The target is an aminoacyl-tRNA synthetase class I anticodon-binding domain-containing protein from Verrucomicrobiota.

Target sequence: MRDGRSAKSGITAFEAVEKLCQRYASLADWTHPALDAALRALALESGVKAAALIHPCRVAVSGKAGGPSLFHLLEVLGRDRVLNRLATARERLKLND

Starting nanobody, numbered sequentially along the chain: QVQLQESGGGLVQPGGSLRLSCIASGRTSGLSDMGWFRQVPGKERTFVSGIELSSGSAYYVNSVKGRFTISRDRAKNTVYLQMNSLKPEDTAVYYCAAYDDTANRRYWGQGTQVTVSS

A model of the two together, with the target as the first chain:
């Protein structure tokens, strides 16, 4: 489901977090190159720039709009913590719609 | 607009090799990434490999790492997928994809059939 405000970006923050949560849940290797590759693949698959996935992901896992390499942060935080934070952010974005 | 033309598909025995090509034409200056997806009947297209055109940084799904190599020729607006050690499960229609960061749009090619017969 898409809202008209996201038409130019091609994806809402809710959609980005939802898709990343699903994609990362099935990721075999939890390493920064694998996390990077999965996100870029999802961006290409979704028809959006990688930044449209990176920004909502960073906010979801760190609470900040900026910072160092997202994928190194995800690797250090670990699979369970990242997936929990993505799931929590997804529910918050759903409620605020 | 961007047009993508694939070539290089065909029939090969297990363990064999194929090289796919995808030529981008039209307004290609905004393209940031190109790559390959594949699709078997009844299933969604799934990612295979991609490359960031400016840096040449390549990325792959785990099931093809070590067997497939993506590369680009910037002068010819072309990407290649060298597919080695092919398996029957690699059988699919392979689609070229390109993302235009300026137009905020993804383009698809028409697809090329790869068949690995056991």
């Amino acid at each position: 489901m898409r809202d008209g405000r996201s038409a130019k970006s091609g994806i809402t923050a809710f959609e980005a977090v939802e898709k990343l949560c699903q994609r990362y849940a099935s990721l075999a290797d939890w390493t920064h190159p694998a996390l990077d590759a999965a996100l870029r693949a999802l961006a290409l698959e979704s028809g959006v720039k990688a930044a449209a996935l990176i920004h909502p992901c960073r906010v979801a896992v760190s609470g900040k709009a900026g910072g160092p390499s997202l994928f190194h942060l995800l690797e250090v935080l670990g699979r369970d913590r990242v997936l929990n934070r993505l799931a929590t952010a997804r529910e918050r974005l759903k409620l605020n719609d | 607009q961007v047009q993508l033309q694939e070539s290089g598909g065909g029939l090969v025995q297990p363990g064999g090799s194929l090289r796919l090509s995808c030529i981008a034409s039209g307004r290609t200056s905004g393209l940031s990434d190109m790559g390959w997806f594949r699709q078997v009947p009844g299933k969604e297209r799934t990612f295979v490999s991609g490359i960031e055109l400016s840096s040449g940084s390549a990325y792959y799904v785990n099931s093809v790492k070590g067997r497939f190599t993506i590369s680009r020729d910037r002068a010819k607006n072309t990407v290649y997928l060298q597919m080695n050690s092919l398996k029957p499960e690699d059988t699919a229609v392979y689609y070229c994809a390109a993302y235009d960061d300026t137009a905020n749009r993804r383009y698809w090619g028409q697809g090329t059939q790869v068949t690995v017969s056991s």

All structures here are computed rather than measured, so every effect on binding is a prediction.

The first candidate carries E52D and Y99L. In the binder's CDR2, E52 forms a salt bridge with target R40, while Y99 in CDR3 lies against target G47, V48 and K49 and hydrogen-bonds to the K49 backbone. The pair ranks better and becomes the parent sequence, the basis for further mutations. D52 keeps the salt bridge, and L99 still covers G47 and V48. Binder N104 now bonds to the K49 backbone, and binder Y59 gains contact with target A41. Shorter side chains may let the surfaces settle together, though neither mutation can be credited alone.

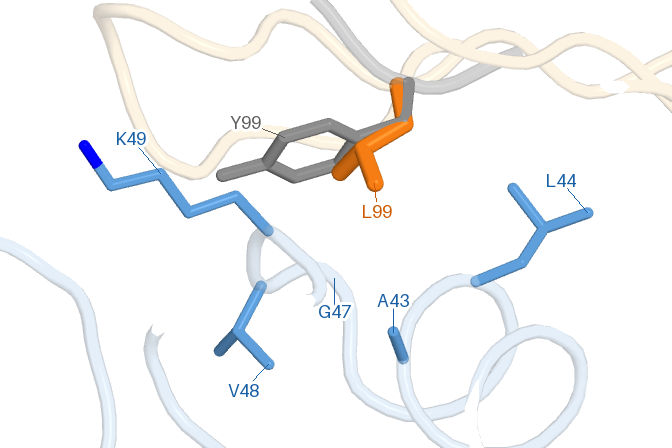
Y99L beside target L44, G47, V48 and K49, with the old side chain gray, the new one orange and the target blue. In every panel, a dashed line is a polar contact in that particular model; the discussion ignores those that don't recur across predictions.

Next come G50N and Y59R in CDR2, with R106Q in CDR3. Binder G50 grazes target L44, Y59 rests on target A37, R40 and A41, and R106 hydrogen-bonds to the backbone of target L44 and E45 while lying against G47. The result is a large predicted loss, with no reliable binding pose. Arginine at 59 would put a positive charge beside target R40, and glutamine may be too short to replace R106.

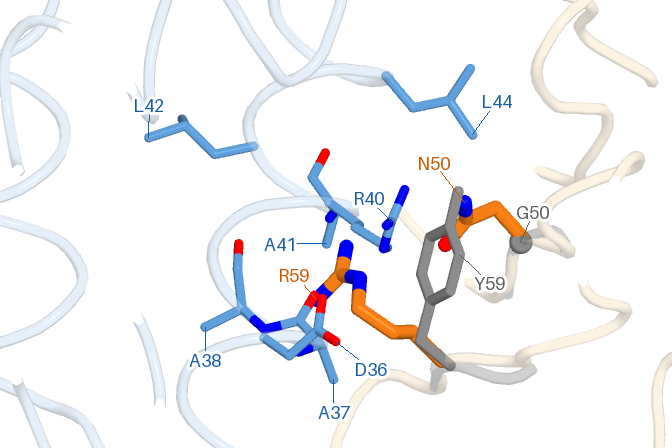
Y59R and G50N near target A37, R40, A41 and L44, overlaid on the parent's pose.

G35A adds a methyl group to a CDR1 position just touching target L44, and R106W replaces the arginine that bonds to the target backbone. This candidate ranks far worse and cannot be placed confidently. Tryptophan lacks arginine's flexible reach and array of hydrogen-bond donors, although crowding at 35 could also contribute.

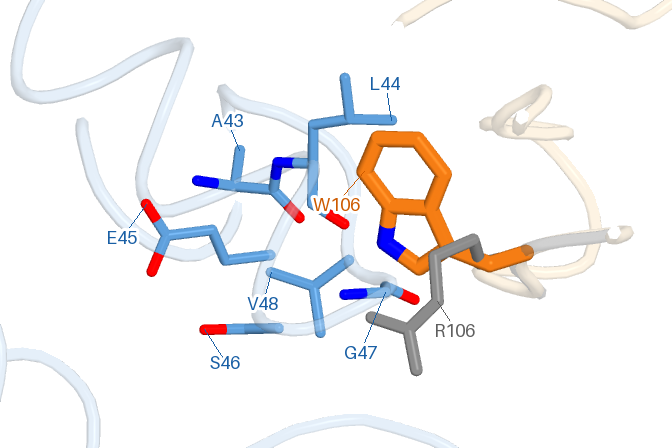
R106W near target L44, E45 and G47, overlaid on the parent's pose.

Another candidate combines G50S, A97L, L99N and D101A. Binder G50 and A97 skirt target L44, L99 covers target G47 and V48, and D101 meets target K49. Together the mutations are predicted to be severely damaging, and the model finds no dependable complex. They add bulk around L44, make a hydrophobic contact polar and remove an acid beside a lysine, any of which might be costly.

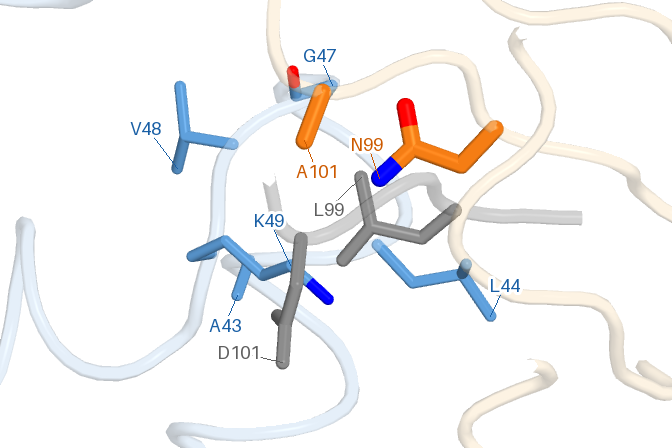
L99N and D101A with target L44, G47, V48 and K49.

D33F, Y59M, D101N and N104T span all three CDRs. Binder D33 brushes target R40, Y59 covers the helix around that arginine, D101 meets target K49, and N104 contacts target V48 and bonds to the backbone of S9 and K49. The candidate ranks worse, and its pose shifts. F33 lies on target A37 and A41, while M59 moves to L27, A34 and A37. T104 touches K49 without the hydrogen bonds, and both N101 and L99 lose their hold on the target. The new contacts apparently fail to make up for the weakened CDR3 grip.

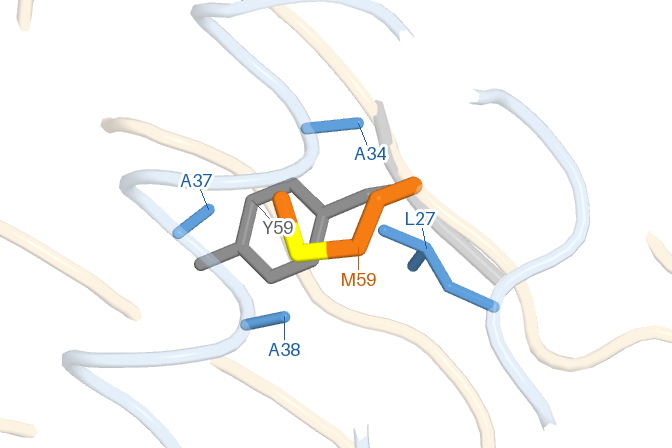
Y59M with target L27, A34, A37 and A38, the parent overlaid on the new pose.

G35S and G50T enlarge the binder glycines bordering target L44. They come with D52Y, at the salt bridge to target R40, and Y59R, at the neighboring helix contact. The combination is predicted to destabilize the complex greatly, leaving its geometry unresolved. Trading an acid for a nearby base plausibly makes this surface unwelcoming to R40.

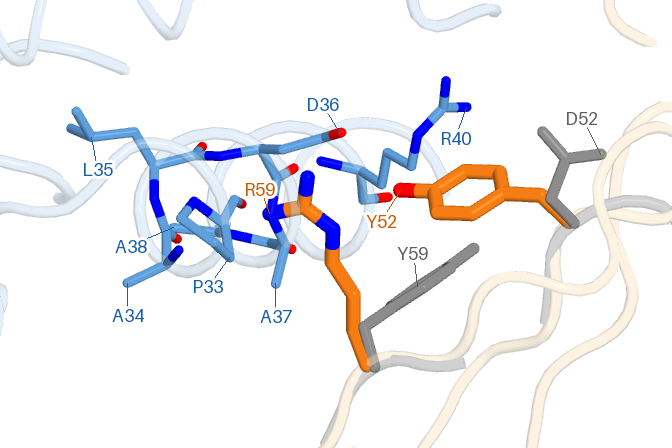
Y59R and D52Y near target A37, A38 and R40, overlaid on the parent's pose.

G50L and R105L put leucines at binder positions that only graze the target, at L44 and G47 respectively. A large predicted loss follows, with no credible pose. Every replacement of G50 so far has accompanied such a result, suggesting that target L44 needs the space glycine leaves open.

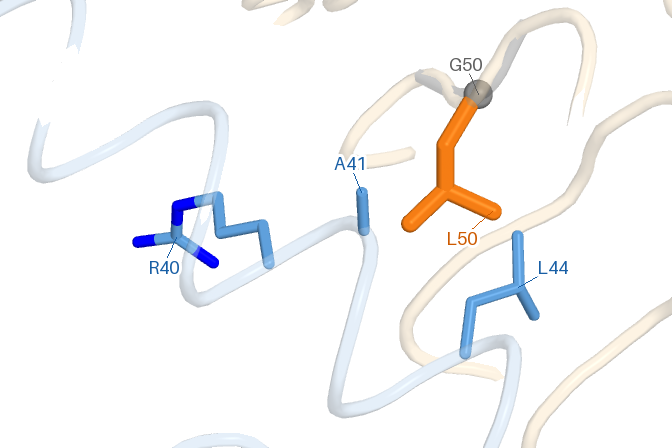
G50L near target R40, A41 and L44, overlaid on the parent's pose.

Within CDR3, L99H, D101L and A103L alter the contact with target G47 and V48, the contact with K49 and a faint one with S9. This candidate ranks far below the parent sequence, and its placement is uncertain. Histidine may suit the nonpolar patch poorly, and leucine offers K49 no opposite charge.

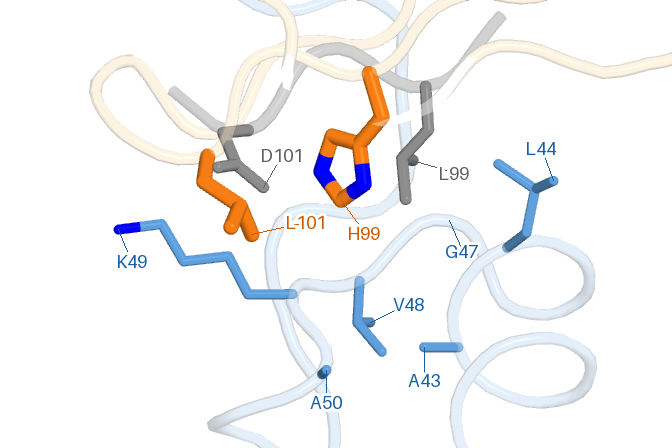
L99H and D101L with target G47, V48, K49 and A50.

D52N neutralizes the binder's salt-bridge partner for target R40, while Y59M replaces the ring over target A37, R40 and A41. The pair ranks worse. N52 hardly reaches R40, and M59 contacts A37, A38 and A41 but leaves the arginine. Loosening both contacts with R40 at once is a likely cause.

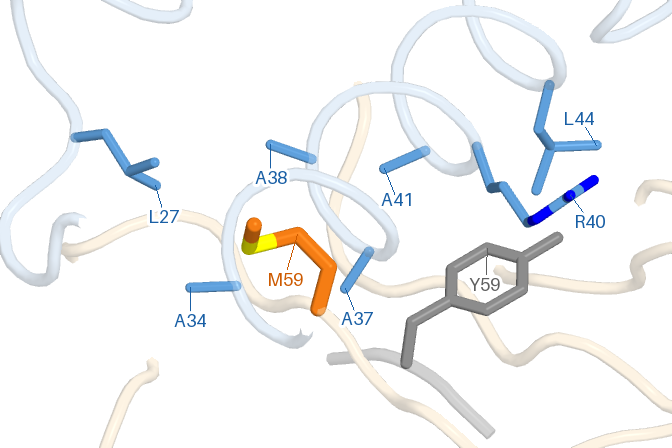
Y59M with target A37, A38, R40 and A41.

D33E lengthens a binder acid at the edge of target R40, and D101I changes the acid beside target K49. The outcome is a predicted loss. E33 forms a salt bridge with R40, but binder D52 loses its own, so the bridge merely changes hands. I101 still touches K49, without a complementary charge. Binder A97 gains target L44, while binder F47 and Y59 lose target E45 and A41 respectively, which may add to the cost.

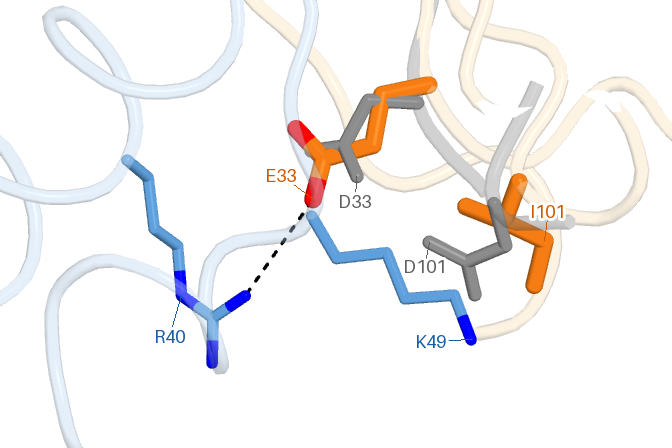
D101I and D33E with target K49 and R40.

D33E appears again, now with L99Y and T102V. Binder D33 is marginal to target R40, L99 covers target G47 and V48, and T102 has no lasting contact. The set is predicted to be highly damaging and yields no trustworthy pose. Both E33 and Y99 have appeared in well-defined complexes, so the contacts do not explain this result.

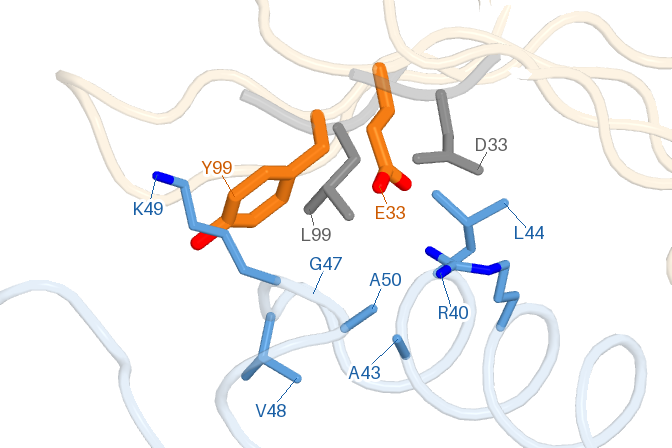
L99Y and D33E with target R40, G47, V48 and K49.

D52Y removes the binder acid paired with target R40, and R106K swaps the group bonded to the backbone of target L44 and E45. The candidate ranks far worse, with no settled binding mode. Lysine keeps the charge but may not reproduce arginine's hydrogen-bond geometry, and tyrosine may be too bulky at 52.

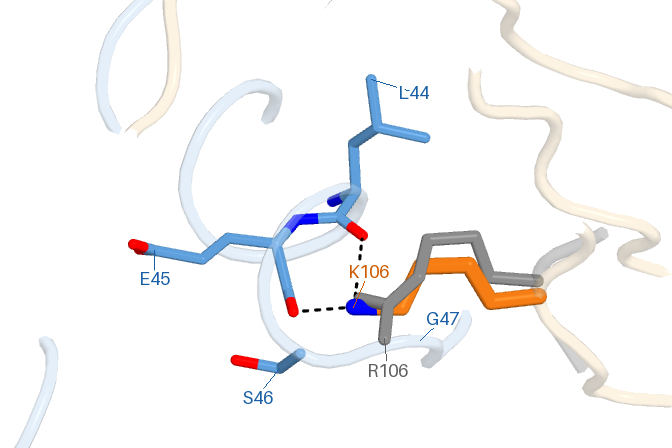
R106K with target L44, E45, S46 and G47.

G30S, D33Q, L99I and T102I are tried together. Binder G30 and T102 make no steady contact, D33 brushes target R40, and L99 lies on target G47 and V48. The set is predicted to be advantageous and becomes the parent sequence. Q33 leans against R40, and I99 extends its contacts to target L44 and K49, while S30 and I102 stay clear of the target. Binder N104 gives up its bond to target S9 but sits closer against K49. Branched isoleucine plausibly fits the junction of helix and loop better than leucine.

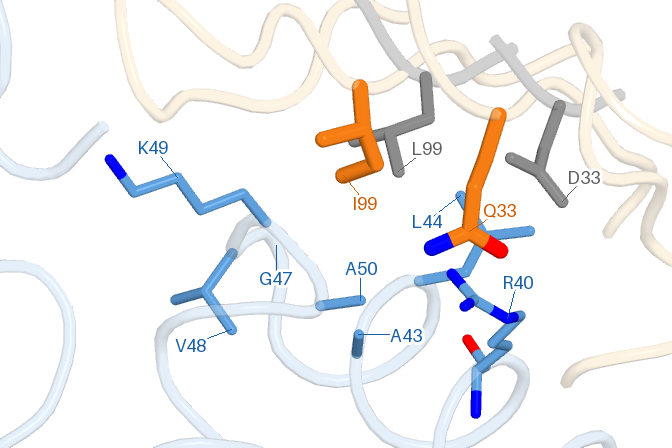
L99I and D33Q with target R40, L44, G47, V48 and K49.

The next candidate pairs D52N, at the salt bridge to target R40, with I102F and A103S, at CDR3 positions lacking steady contact. It ranks better, and all three mutations are carried forward. N52 only skims R40, and neither F102 nor S103 engages the target, so the contacts leave the gain unexplained. The salt bridge is evidently dispensable in this background, where binder Q33 and Y59 both contact R40.

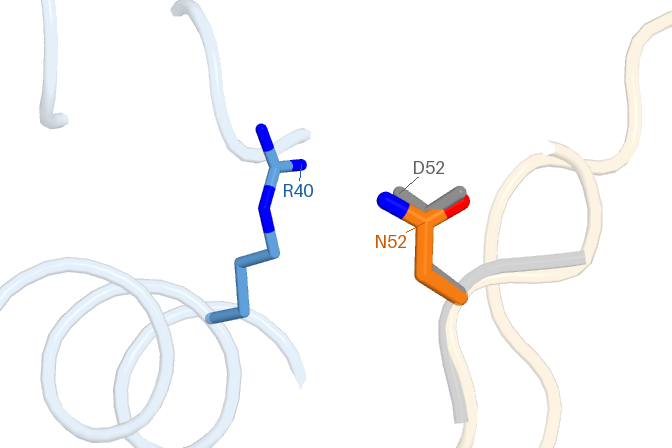
D52N beside target R40.

S30G and Q33D restore two starting residues. Binder S30 is away from the interface, whereas Q33 now touches target R40 and L44 and hydrogen-bonds to the R40 backbone. The pair is predicted to be tolerated, ranking about level, and the parent sequence stays unchanged. D33 forms a salt bridge with R40, which seems a fair exchange for the glutamine's contacts.

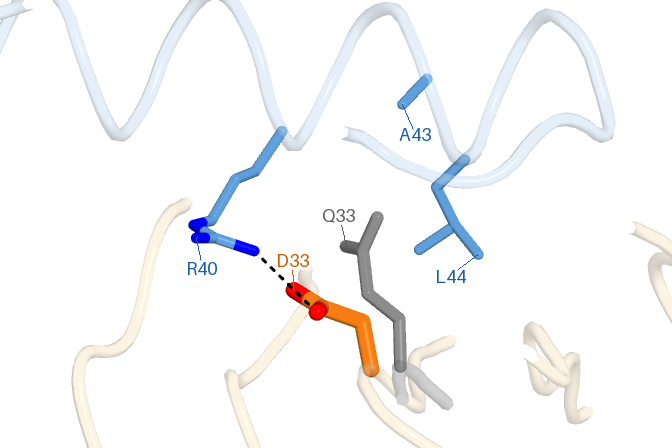
Q33D with target R40, A43 and L44.

Y59F is combined with N104Y, R105Q and R106N. Binder Y59 covers target A37, R40 and A41, and R105 grazes target G47. N104 bonds to the backbone of target K49, and R106 to that of L44 and E45. The predicted loss is large, and no pose is well supported. Replacing both backbone-binding residues probably leaves CDR3 unanchored.

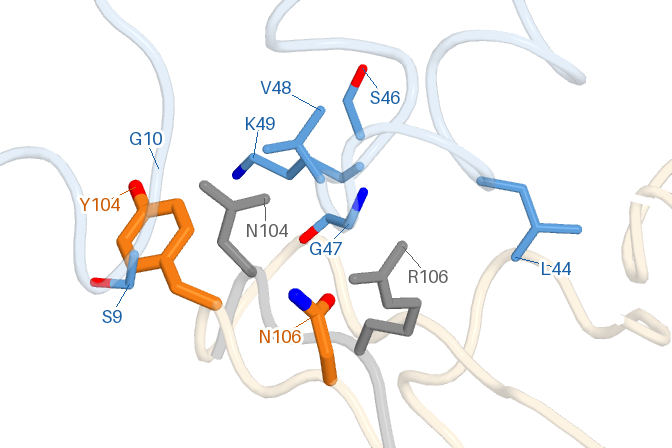
N104Y and R106N near target L44, G47, V48 and K49, overlaid on the parent's pose.

M34I changes a CDR1 residue just touching target L44, and Y59F removes the hydroxyl from the ring over target A37, R40 and A41. The pair is predicted to stabilize the complex and becomes the parent sequence. F59 keeps those contacts and adds L44, binder N52 settles against R40, and I34 makes no steady contact. A nonpolar ring likely suits this alanine-rich helix face, although I34 could help indirectly. This also suggests that the CDR3 mutations drove the preceding loss.

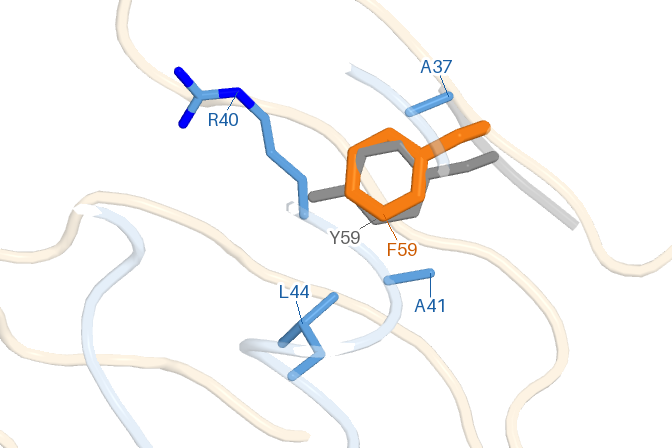
Y59F with target A37, R40, A41 and L44.

R105N and R106Q replace the binder arginine grazing target G47 and the one bonded to the backbone of target L44 and E45. The candidate ranks far worse, with no convincing complex. R106 is the likelier cause, since it probably caps the exposed carbonyls at the end of the target helix, although it is never mutated alone.

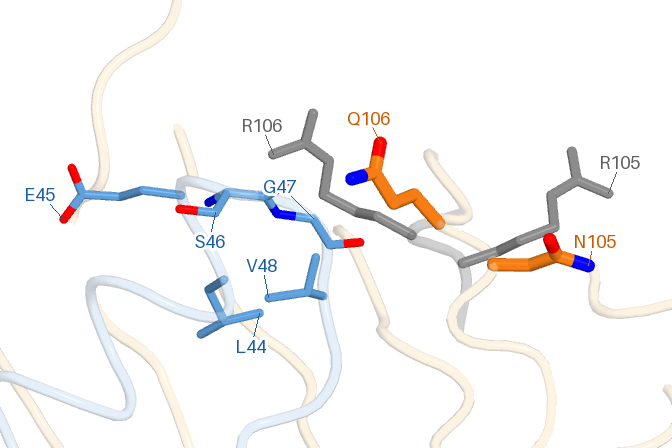
R106Q and R105N near target L44, E45 and G47, overlaid on the parent's pose.

The best design is therefore the candidate that introduced M34I and Y59F. Relative to the start it carries G30S, D33Q, M34I, E52N, Y59F, Y99I, T102F and A103S. It ranks far better than the starting nanobody, and its interface is predicted with confidence.

Final sequence: QVQLQESGGGLVQPGGSLRLSCIASGRTSSLSQIGWFRQVPGKERTFVSGINLSSGSAFYVNSVKGRFTISRDRAKNTVYLQMNSLKPEDTAVYYCAAIDDFSNRRYWGQGTQVTVSS

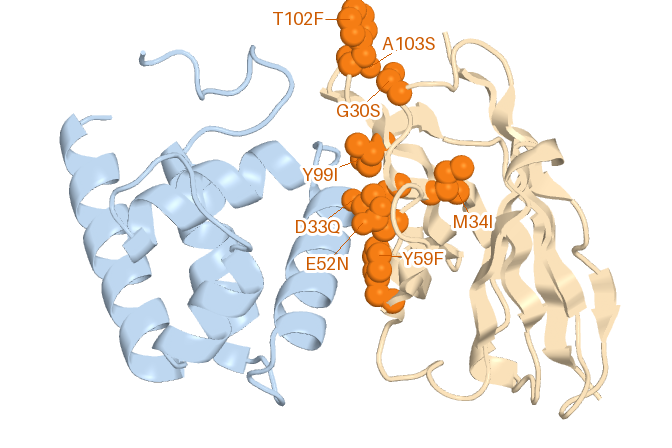
The final complex, with the target pale blue, the binder pale orange and side chains that differ from the start as orange spheres.

The predictions favor a binder that covers the target helix from A37 to E45 with nonpolar side chains and hydrogen-bonds to the backbone where that helix gives way to a loop. On the binder, this means an aromatic ring at 59, framework F37 and F47 against the helix, and isoleucine at 99 spanning target L44 to K49. Binder R106 and N104 supply backbone hydrogen bonds, and D101 keeps an acid beside target K49. Target R40 accepts modest polar partners, such as glutamine or aspartate at binder position 33 and asparagine or aspartate at 52, and needs no salt bridge.

The predictions disfavor replacing binder R106, N104 or D101, enlarging G35 or G50, and placing arginine or methionine at 59, tyrosine at 52, or asparagine or histidine at 99. Changes to binder R105 also appear only in poorly ranked candidates. Because the mutations were all made in combination, the patterns that recur across candidates, especially at G50 and R106, are the firmest guides.